# Substitutions in a nanobody designed against a DUF2922 family protein

The target, a DUF2922 family protein or one domain of it: MEKKTLQMVFTTQGGSTMTISVNDPKSNLTDNEVKSAMEELITLGVFTSSTGDPIAKKSAQIITQTTQELSLA

The starting nanobody (VHH): QVQLVESGGGLVQAGGSLRLSCAASGRTFGKYPDGWFRQAPGKERESVAAINWYGDRIHYADSVKGRFTISRDNSKNTVYLQMNSLKPEDTAVYYCAAFVLTDEPRGRYDVYWGQGTQVTVSS

Co-folded model of the target and the binder:
């Protein structure tokens, strides 16, 4: 079974990081669409962490995870 | 996990009002912000409004400021969007989102979406 997750990592006010993840991102997602989404999320102003609010984009990646169940019978 | 169900959409004439509701059920982790997003035909999904858990941080898109109001009732696990002075340009599928905190020490949020509710504003 395969899962894809978009991870968007932000720098916080206190110099640490915050991550917002979206499951099953669309298959033709472009770098510019991710940049715009991250900028929009910063603008919403509703996120915080122990080290403050997100203030800048840091990184983004699509993680693909594959799970194979094994037979134990 | 969190299941979100939107309601309150429909057909309304320009200048009219609608109130959308987003009820959350299932297990939640912590106190999390919510948002309303919309997607018109042929356009990208865009933010409309967002609210933190306590209701003391609120954001509106410029195109809806003064016409839409986001609110929440945490005793009912429900977020609302009051839409007044509706315009044909507001026609879209409206989605609620919950940004559920899944790793509190590391500040990790997972996004959960509802199925969407259609809002159609006729002239």
């Amino acid at each position: 079974m395969e899962k894809k997750t978009l991870q968007m990592v932000f720098t916080t006010q206190g110099g640490s990081t915050m991550t917002i993840s979206v499951n099953d991102p669309k298959s033709n997602l472009t770098d510019n669409e991710v940049k715009s989404a991250m900028e929009e999320l910063i603008t919403l102003g509703v996120f915080t962490s122990s080290t403050g609010d997100p203030i800048a984009k840091k990184s983004a990646q699509i993680i693909t995870q594959t799970t194979q169940e094994l037979s134990l019978a | 996990q969190v299941q979100l169900v939107e309601s309150g959409g429909g057909l309304v004439q320009a200048g009219g009002s609608l109130r959308l509701s987003c009820a959350a059920s299932g297990r939640t982790f912590g106190k999390y912000p919510d948002g309303w997003f919309r997607q018109a035909p042929g356009k990208e999904r865009e933010s409309v409004a967002a609210i933190n858990w306590y209701g003391d941080r609120i954001h509106y898109a410029d195109s809806v400021k003064g016409r839409f109001t986001i609110s929440r009732d945490n005793s009912k696990n429900t977020v609302y969007l009051q839409m007044n002075s509706l315009k044909p340009e507001d026609t879209a599928v409206y989605y609620c989102a919950a940004f559920v905190l899944t790793d509190e020490p590391r500040g990790r949020y997972d996004v959960y979406w509802g199925q969407g509710t259609q809002v159609t504003v006729s002239s």

The site spans a target strand from Thr17 to Asn23, a helical surface bearing Glu40, Leu41 and Leu44, and a loop from Gly45 to Asp53. The nanobody's CDR3 pairs with the strand, while its CDR1 and CDR2 lie against the loop. Residues are numbered sequentially along each chain, without an antibody numbering scheme.

All structures and outcomes here are computed, and none has been tested by experiment. Each step alters the template, meaning the best design so far, and is compared with it.

## 1. What does R106Y do in CDR3?

Computed binding stays about the same. The binder's Arg106 only grazes the target's Thr17, and tyrosine extends that faint contact to Met18 and Thr19. Neither side chain settles against the strand, which may be why trading a charge for a ring matters so little. The template keeps arginine.

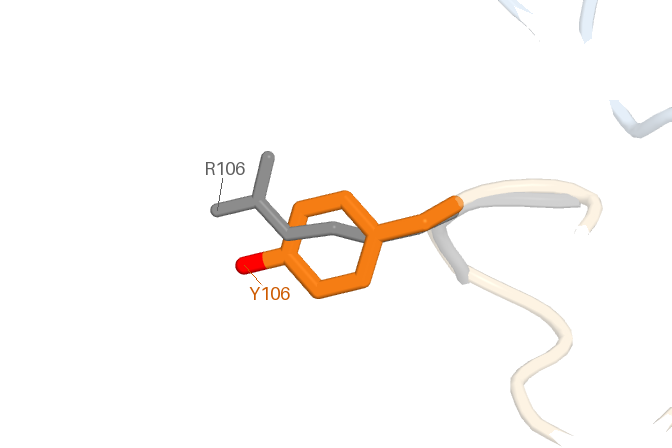
R106Y, with no target residue near enough to draw; close-ups show the old side chain in gray, the new one in orange and target residues in blue. The close-ups each come from a single predicted structure, whose polar contacts are dashed; some don't hold up in repeat predictions, and the text doesn't count them.

## 2. How does R57F fare in CDR2?

The variant is a poorer predicted binder. The binder's Arg57 forms a salt bridge with the target's Asp53, hydrogen-bonds to the Gly45 backbone and rests on Val46. Phenylalanine has neither the charge nor the hydrogen-bond donors, and it merely brushes Gly45 and Val46. The lost polar contacts probably explain the drop, and Arg57 stays.

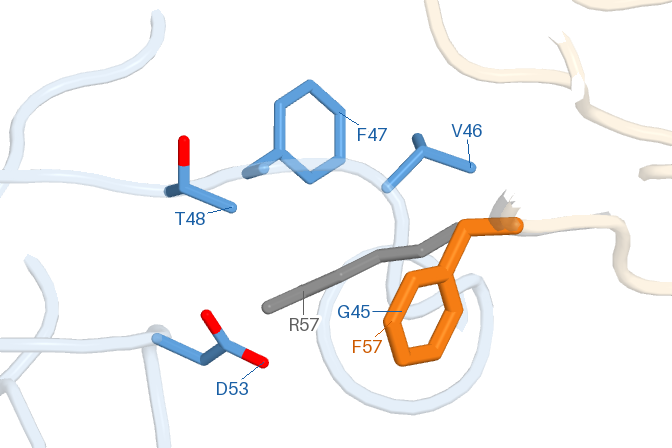
R57F beside the target's Gly45, Val46 and Asp53.

## 3. What happens with P33L, A50P, F99V and Y109H together?

Computed binding goes down sharply, and the variant has no reliable placement on the target. In the template, the binder's Pro33, Ala50 and Phe99 cover a hydrophobic patch made of the target's Leu41, Leu44, Val46 and Phe47, while Tyr109 lies on Met18 and Ile20. With all three CDRs altered, this step cannot single out a cause. None of the substitutions is kept.

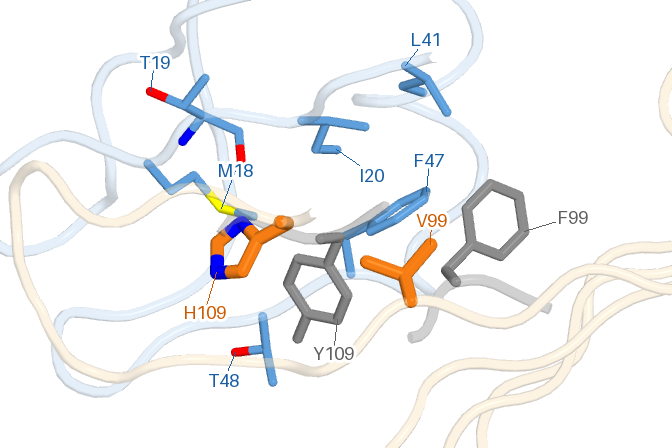
Y109H and F99V with the target's Met18, Ile20, Leu41 and Phe47.

## 4. What is the effect of F99L in CDR3?

The modelled interaction gets much weaker. The binder's Phe99 sits against the target's Leu41 and Phe47. Leucine still meets Phe47 and picks up Ile20, but leaves Leu41. Being hydrophobic is apparently not enough here, and the reach and flat face of the ring may be what fills the space. Phe99 remains.

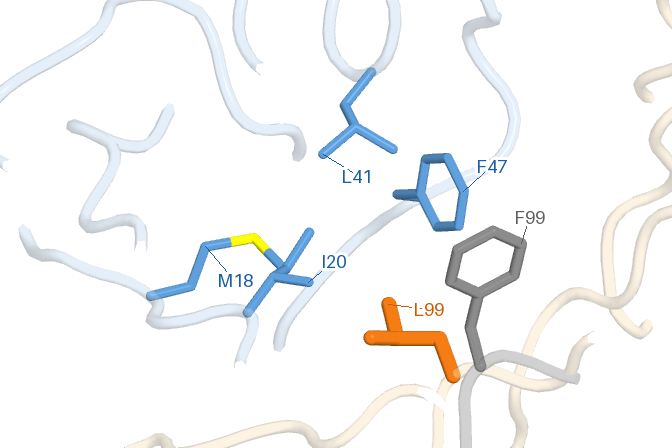
F99L among the target's Met18, Ile20, Leu41 and Phe47.

## 5. And the combination of N52I, F99M, G107S and Y109S?

It comes out far behind in the prediction and is dropped. The binder's Asn52 originally leans on the target's Val46, Phe99 fills the hydrophobic patch, and Gly107 and Tyr109 pair with the strand through their backbones. No dependable complex emerges, so new contacts cannot be read. Replacing Phe99 is a plausible cause, given step 4, but the other substitutions may contribute.

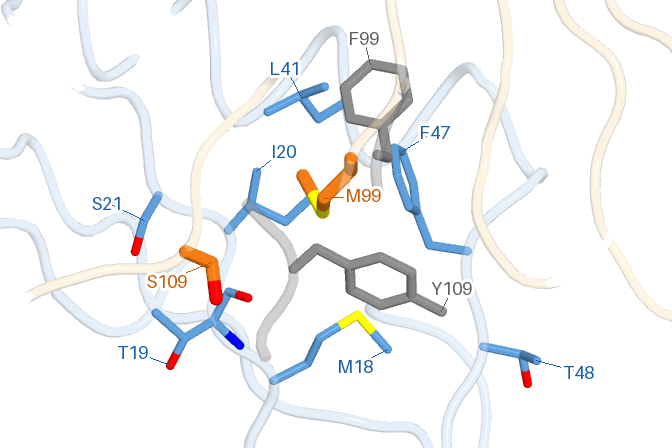
Y109S and F99M laid onto the template's pose, near the target's Met18, Ile20, Leu41 and Phe47.

## 6. What comes of R108A in CDR3?

The prediction hardly moves. Arginine and alanine at binder position 108 both make only glancing contact with the target's Thr19, suggesting that the long side chain adds little. The neighbouring Gly107 loses its backbone hydrogen bond to Thr19 without evident cost. The template is unchanged.

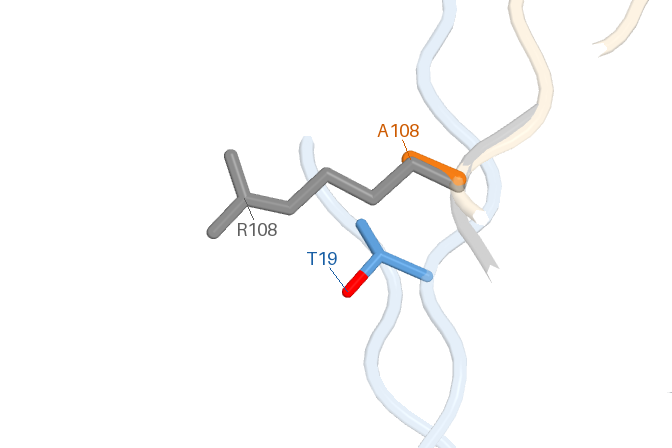
R108A next to the target's Thr19.

## 7. How does the design respond to F99P?

Computed binding falls steeply. Proline at binder position 99 still touches the target's Phe47 but no longer reaches Leu41, and the binder's Arg57 loses its packing against Val46. The small ring probably leaves the patch underfilled, and proline's constrained backbone may also disturb the base of CDR3. The substitution is discarded.

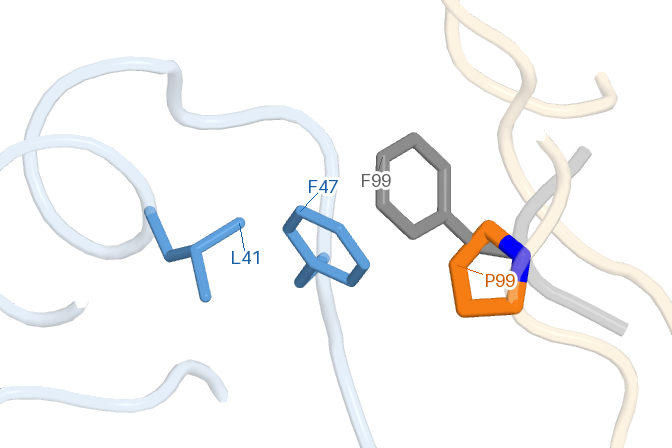
F99P facing the target's Leu41 and Phe47.

## 8. What about F99V on its own?

This is a far poorer predicted binder, with no trustworthy docked arrangement. Valine is short and branches close to the backbone, so it is unlikely to span the target's Leu41 and Phe47 as phenylalanine does. F99V alone is thus enough to cause a drop like that in step 3, though this does not show that the other substitutions there were harmless. Phe99 stays.

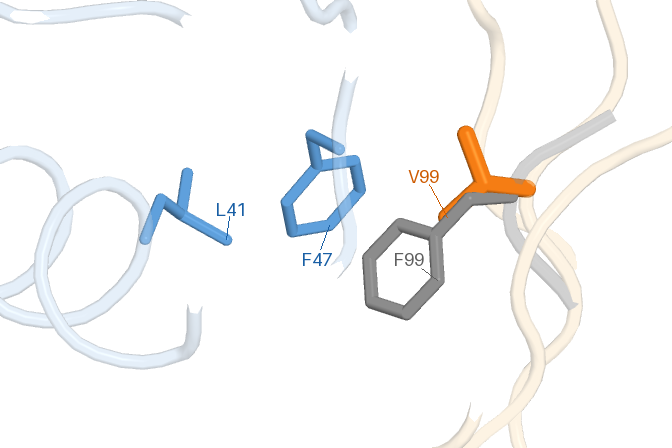
F99V with the target's Leu41 and Phe47.

## 9. Where do I51L, N52Q, R57F and R106H lead?

The modelled interaction becomes much weaker, and the nanobody's position is left uncertain. The binder's Ile51, Asn52 and Arg57 all border the target's Val46 in the template, while Arg106 skims Thr17. R57F alone cost less in step 2, so the other substitutions seem to add to the loss, in shares that cannot be separated. The set is not carried forward.

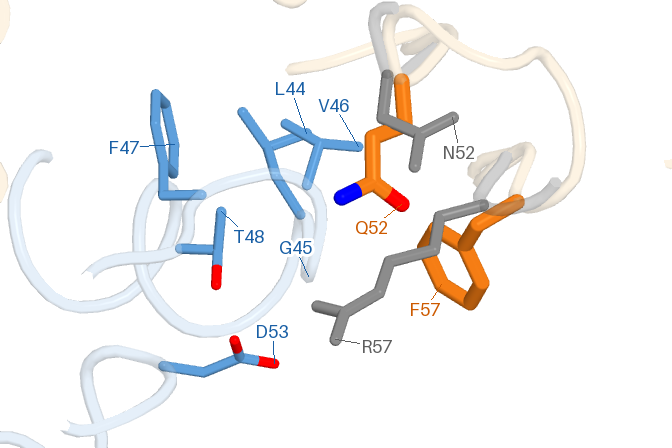
R57F and N52Q near the target's Gly45, Val46 and Asp53.

## 10. What does D110Q do in CDR3?

Computed binding goes up. The binder's Asp110 has only marginal contact with the target's Ser21, whereas glutamine lies against that residue and hydrogen-bonds to its backbone. Glutamine is longer and neutral, and its amide can donate a hydrogen bond, which a charged aspartate side chain cannot. This plausibly reinforces the strand pairing, and D110Q enters the template.

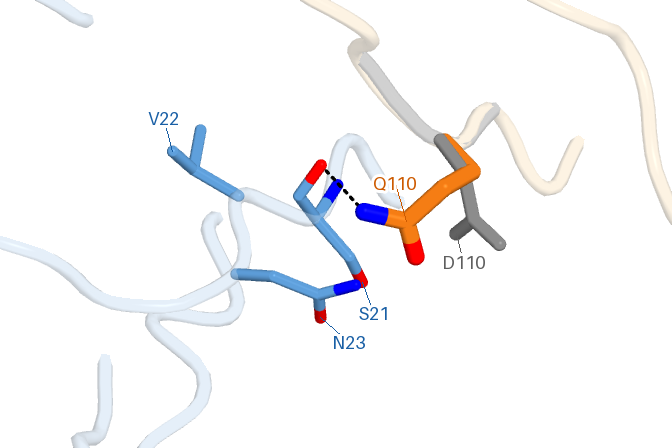
D110Q alongside the target's Ser21, Val22 and Asn23.

## 11. How does Y109V fare next door?

It comes out ahead in the prediction. The binder's Tyr109 contacts the target's Met18, Ile20 and Phe47 and hydrogen-bonds to the Thr48 backbone. Of these side-chain contacts, valine keeps only Ile20, while the backbone bonds to Thr19 and Ser21 persist. The contacts alone do not explain the gain, although valine's preference for strand conformations may help. Y109V joins D110Q in the template.

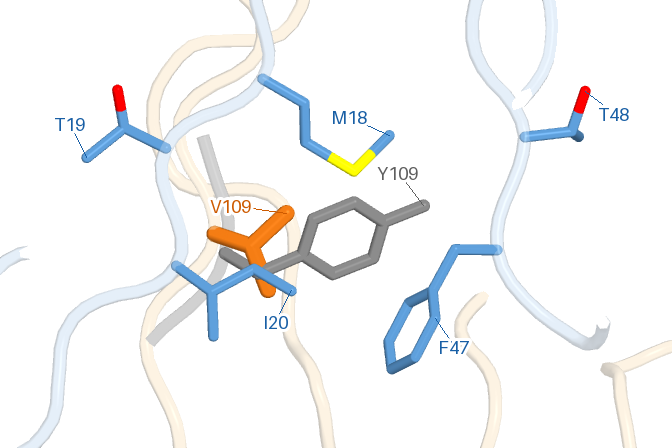
Y109V with the target's Met18, Thr19, Ile20, Phe47 and Thr48.

## 12. What is the effect of P105E in CDR3?

The variant is about level with the template in the prediction. Neither proline nor glutamate at binder position 105 holds a lasting contact with the target. Elsewhere, the binder's framework Glu44 trades its contact with the target's Glu33 for a salt bridge to Lys26, to no clear benefit. The template keeps proline.

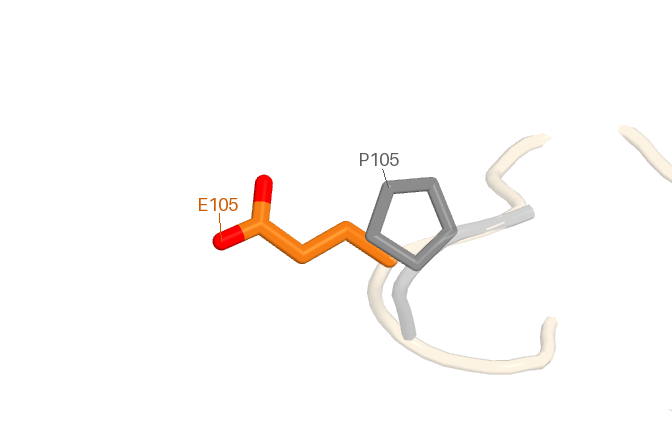
P105E, with no target residue close enough to be shown.

## 13. What happens with V111F in CDR3?

Computed binding drops a long way. Like the binder's Val111, phenylalanine pairs with the backbone of the target's Ser21 and rests on Val22. Farther off, the binder's Glu44 loses contact with the target's Glu33, but that also happened without penalty in step 12. The contacts leave the loss unexplained; the ring may simply be too bulky here. Val111 is retained.

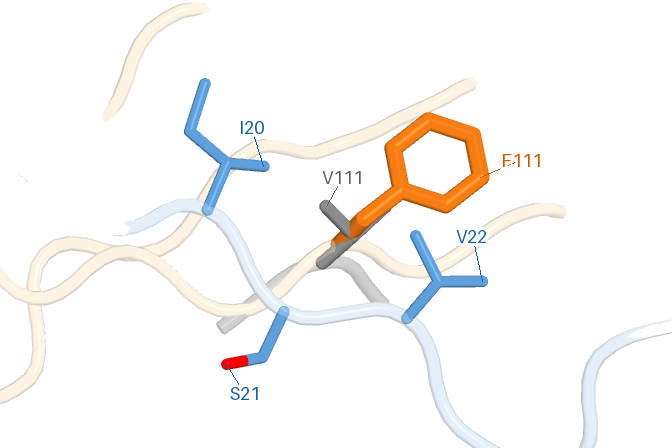
V111F against the target's Ile20, Ser21 and Val22.

## 14. How does the template take F99R?

The modelled interaction is much weaker, and no convincing complex forms. Arginine would put a charged, flexible side chain where the binder's Phe99 meets the target's nonpolar Leu41 and Phe47. Burying a charge is costly, but the uncharged replacements also fell far behind, so losing the ring's fit is probably the common cause. Phe99 is kept.

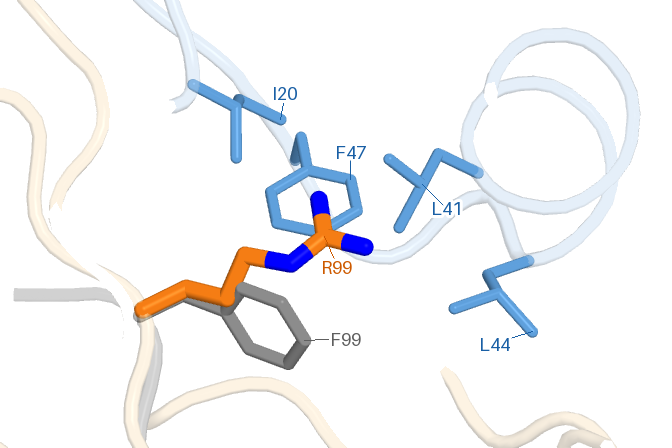
F99R laid onto the template's pose, among the target's Ile20, Leu41, Leu44 and Phe47.

## 15. What comes of A50I, I51L, N52V and Q110Y?

Together they make a much poorer predicted binder, whose placement cannot be trusted. The binder's small Ala50 fits against the target's Leu44 and Val46, with Ile51 and Asn52 also beside Val46. Isoleucine at position 50 could crowd that surface, and tyrosine at 110 removes the amide that bonds to the target's Ser21. Neither idea is tested in isolation, and the template stands.

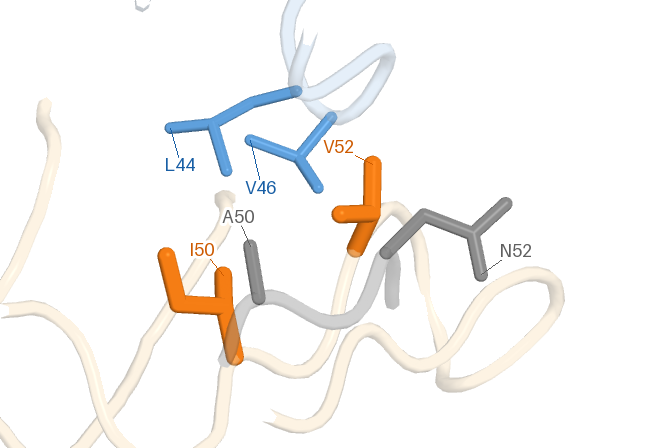
A50I and N52V beside the target's Leu44 and Val46.

## 16. What do P33D, D34V, L101E and P105E do together?

Computed binding rises, and the whole set is adopted. In CDR1, the binder's Pro33 lay on the target's Val46 and Phe47; aspartate keeps Phe47 and adds a hydrogen bond to the Thr48 backbone. Val34 lightly touches Phe47, where Asp34 had no stable contact.

In CDR3, Leu101 also lacked a stable contact, but Glu101 lies against the target's Ser49 and Ser50 and hydrogen-bonds to both the backbone and side chain of Ser50. Glu105 just reaches Thr51. The binder's Ala50, Phe99 and Glu104 gain contact with the target's Phe47, Ile20 and Ser50 respectively, while its framework loosens against Glu33 and Glu40.

Carboxylates are good partners for this loop's hydroxyl and backbone NH groups, which may explain the gain. No single substitution can take the credit, and P105E alone made little difference in step 12.

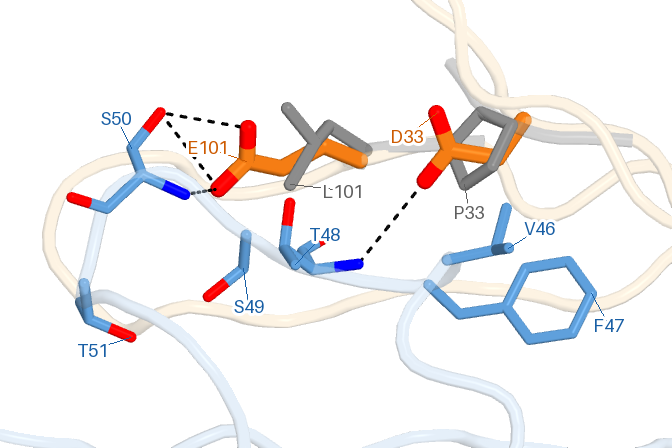
P33D and L101E along the target loop from Val46 to Thr51.

## Which design is best overall?

The design from step 16 is a far better predicted binder than the starting nanobody, and its interface is modelled with confidence. It carries P33D, D34V, L101E, P105E, Y109V and D110Q.

Its sequence is: QVQLVESGGGLVQAGGSLRLSCAASGRTFGKYDVGWFRQAPGKERESVAAINWYGDRIHYADSVKGRFTISRDNSKNTVYLQMNSLKPEDTAVYYCAAFVETDEERGRVQVYWGQGTQVTVSS

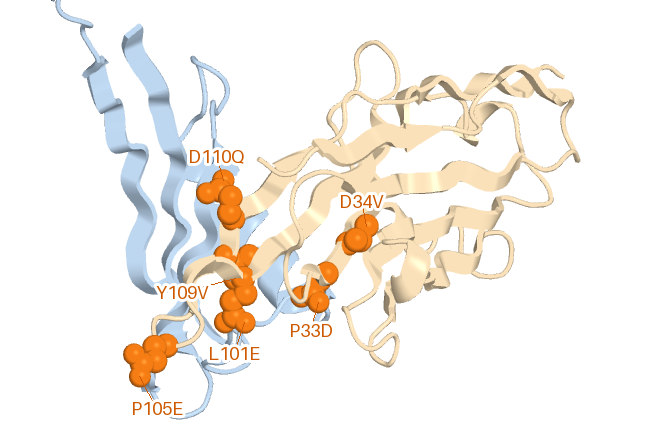
The whole final complex, with the target in pale blue, the binder in pale orange and side chains that differ from the start as orange spheres.

## What does this target want from a binder?

The predictions favor phenylalanine at binder position 99, against the target's Ile20, Leu41 and Phe47. Along the target's Thr19 to Val22, they favor a backbone-paired CDR3 with compact valines at 109 and 111 and a hydrogen-bonding glutamine at 110.

At the target loop, they favor Arg57 reaching Gly45 and Asp53. Acidic side chains at binder positions 33 and 101 also appear to suit Thr48 and Ser50, though they were tested only as part of a group. Positions 105, 106 and 108 made little difference with the single substitutions tried.

The predictions argue against smaller aliphatic or charged residues at 99, and against phenylalanine at 57 or 111. Every combination that altered binder positions 50 to 52 also fell far behind, but each included other substitutions, so that warning is less certain.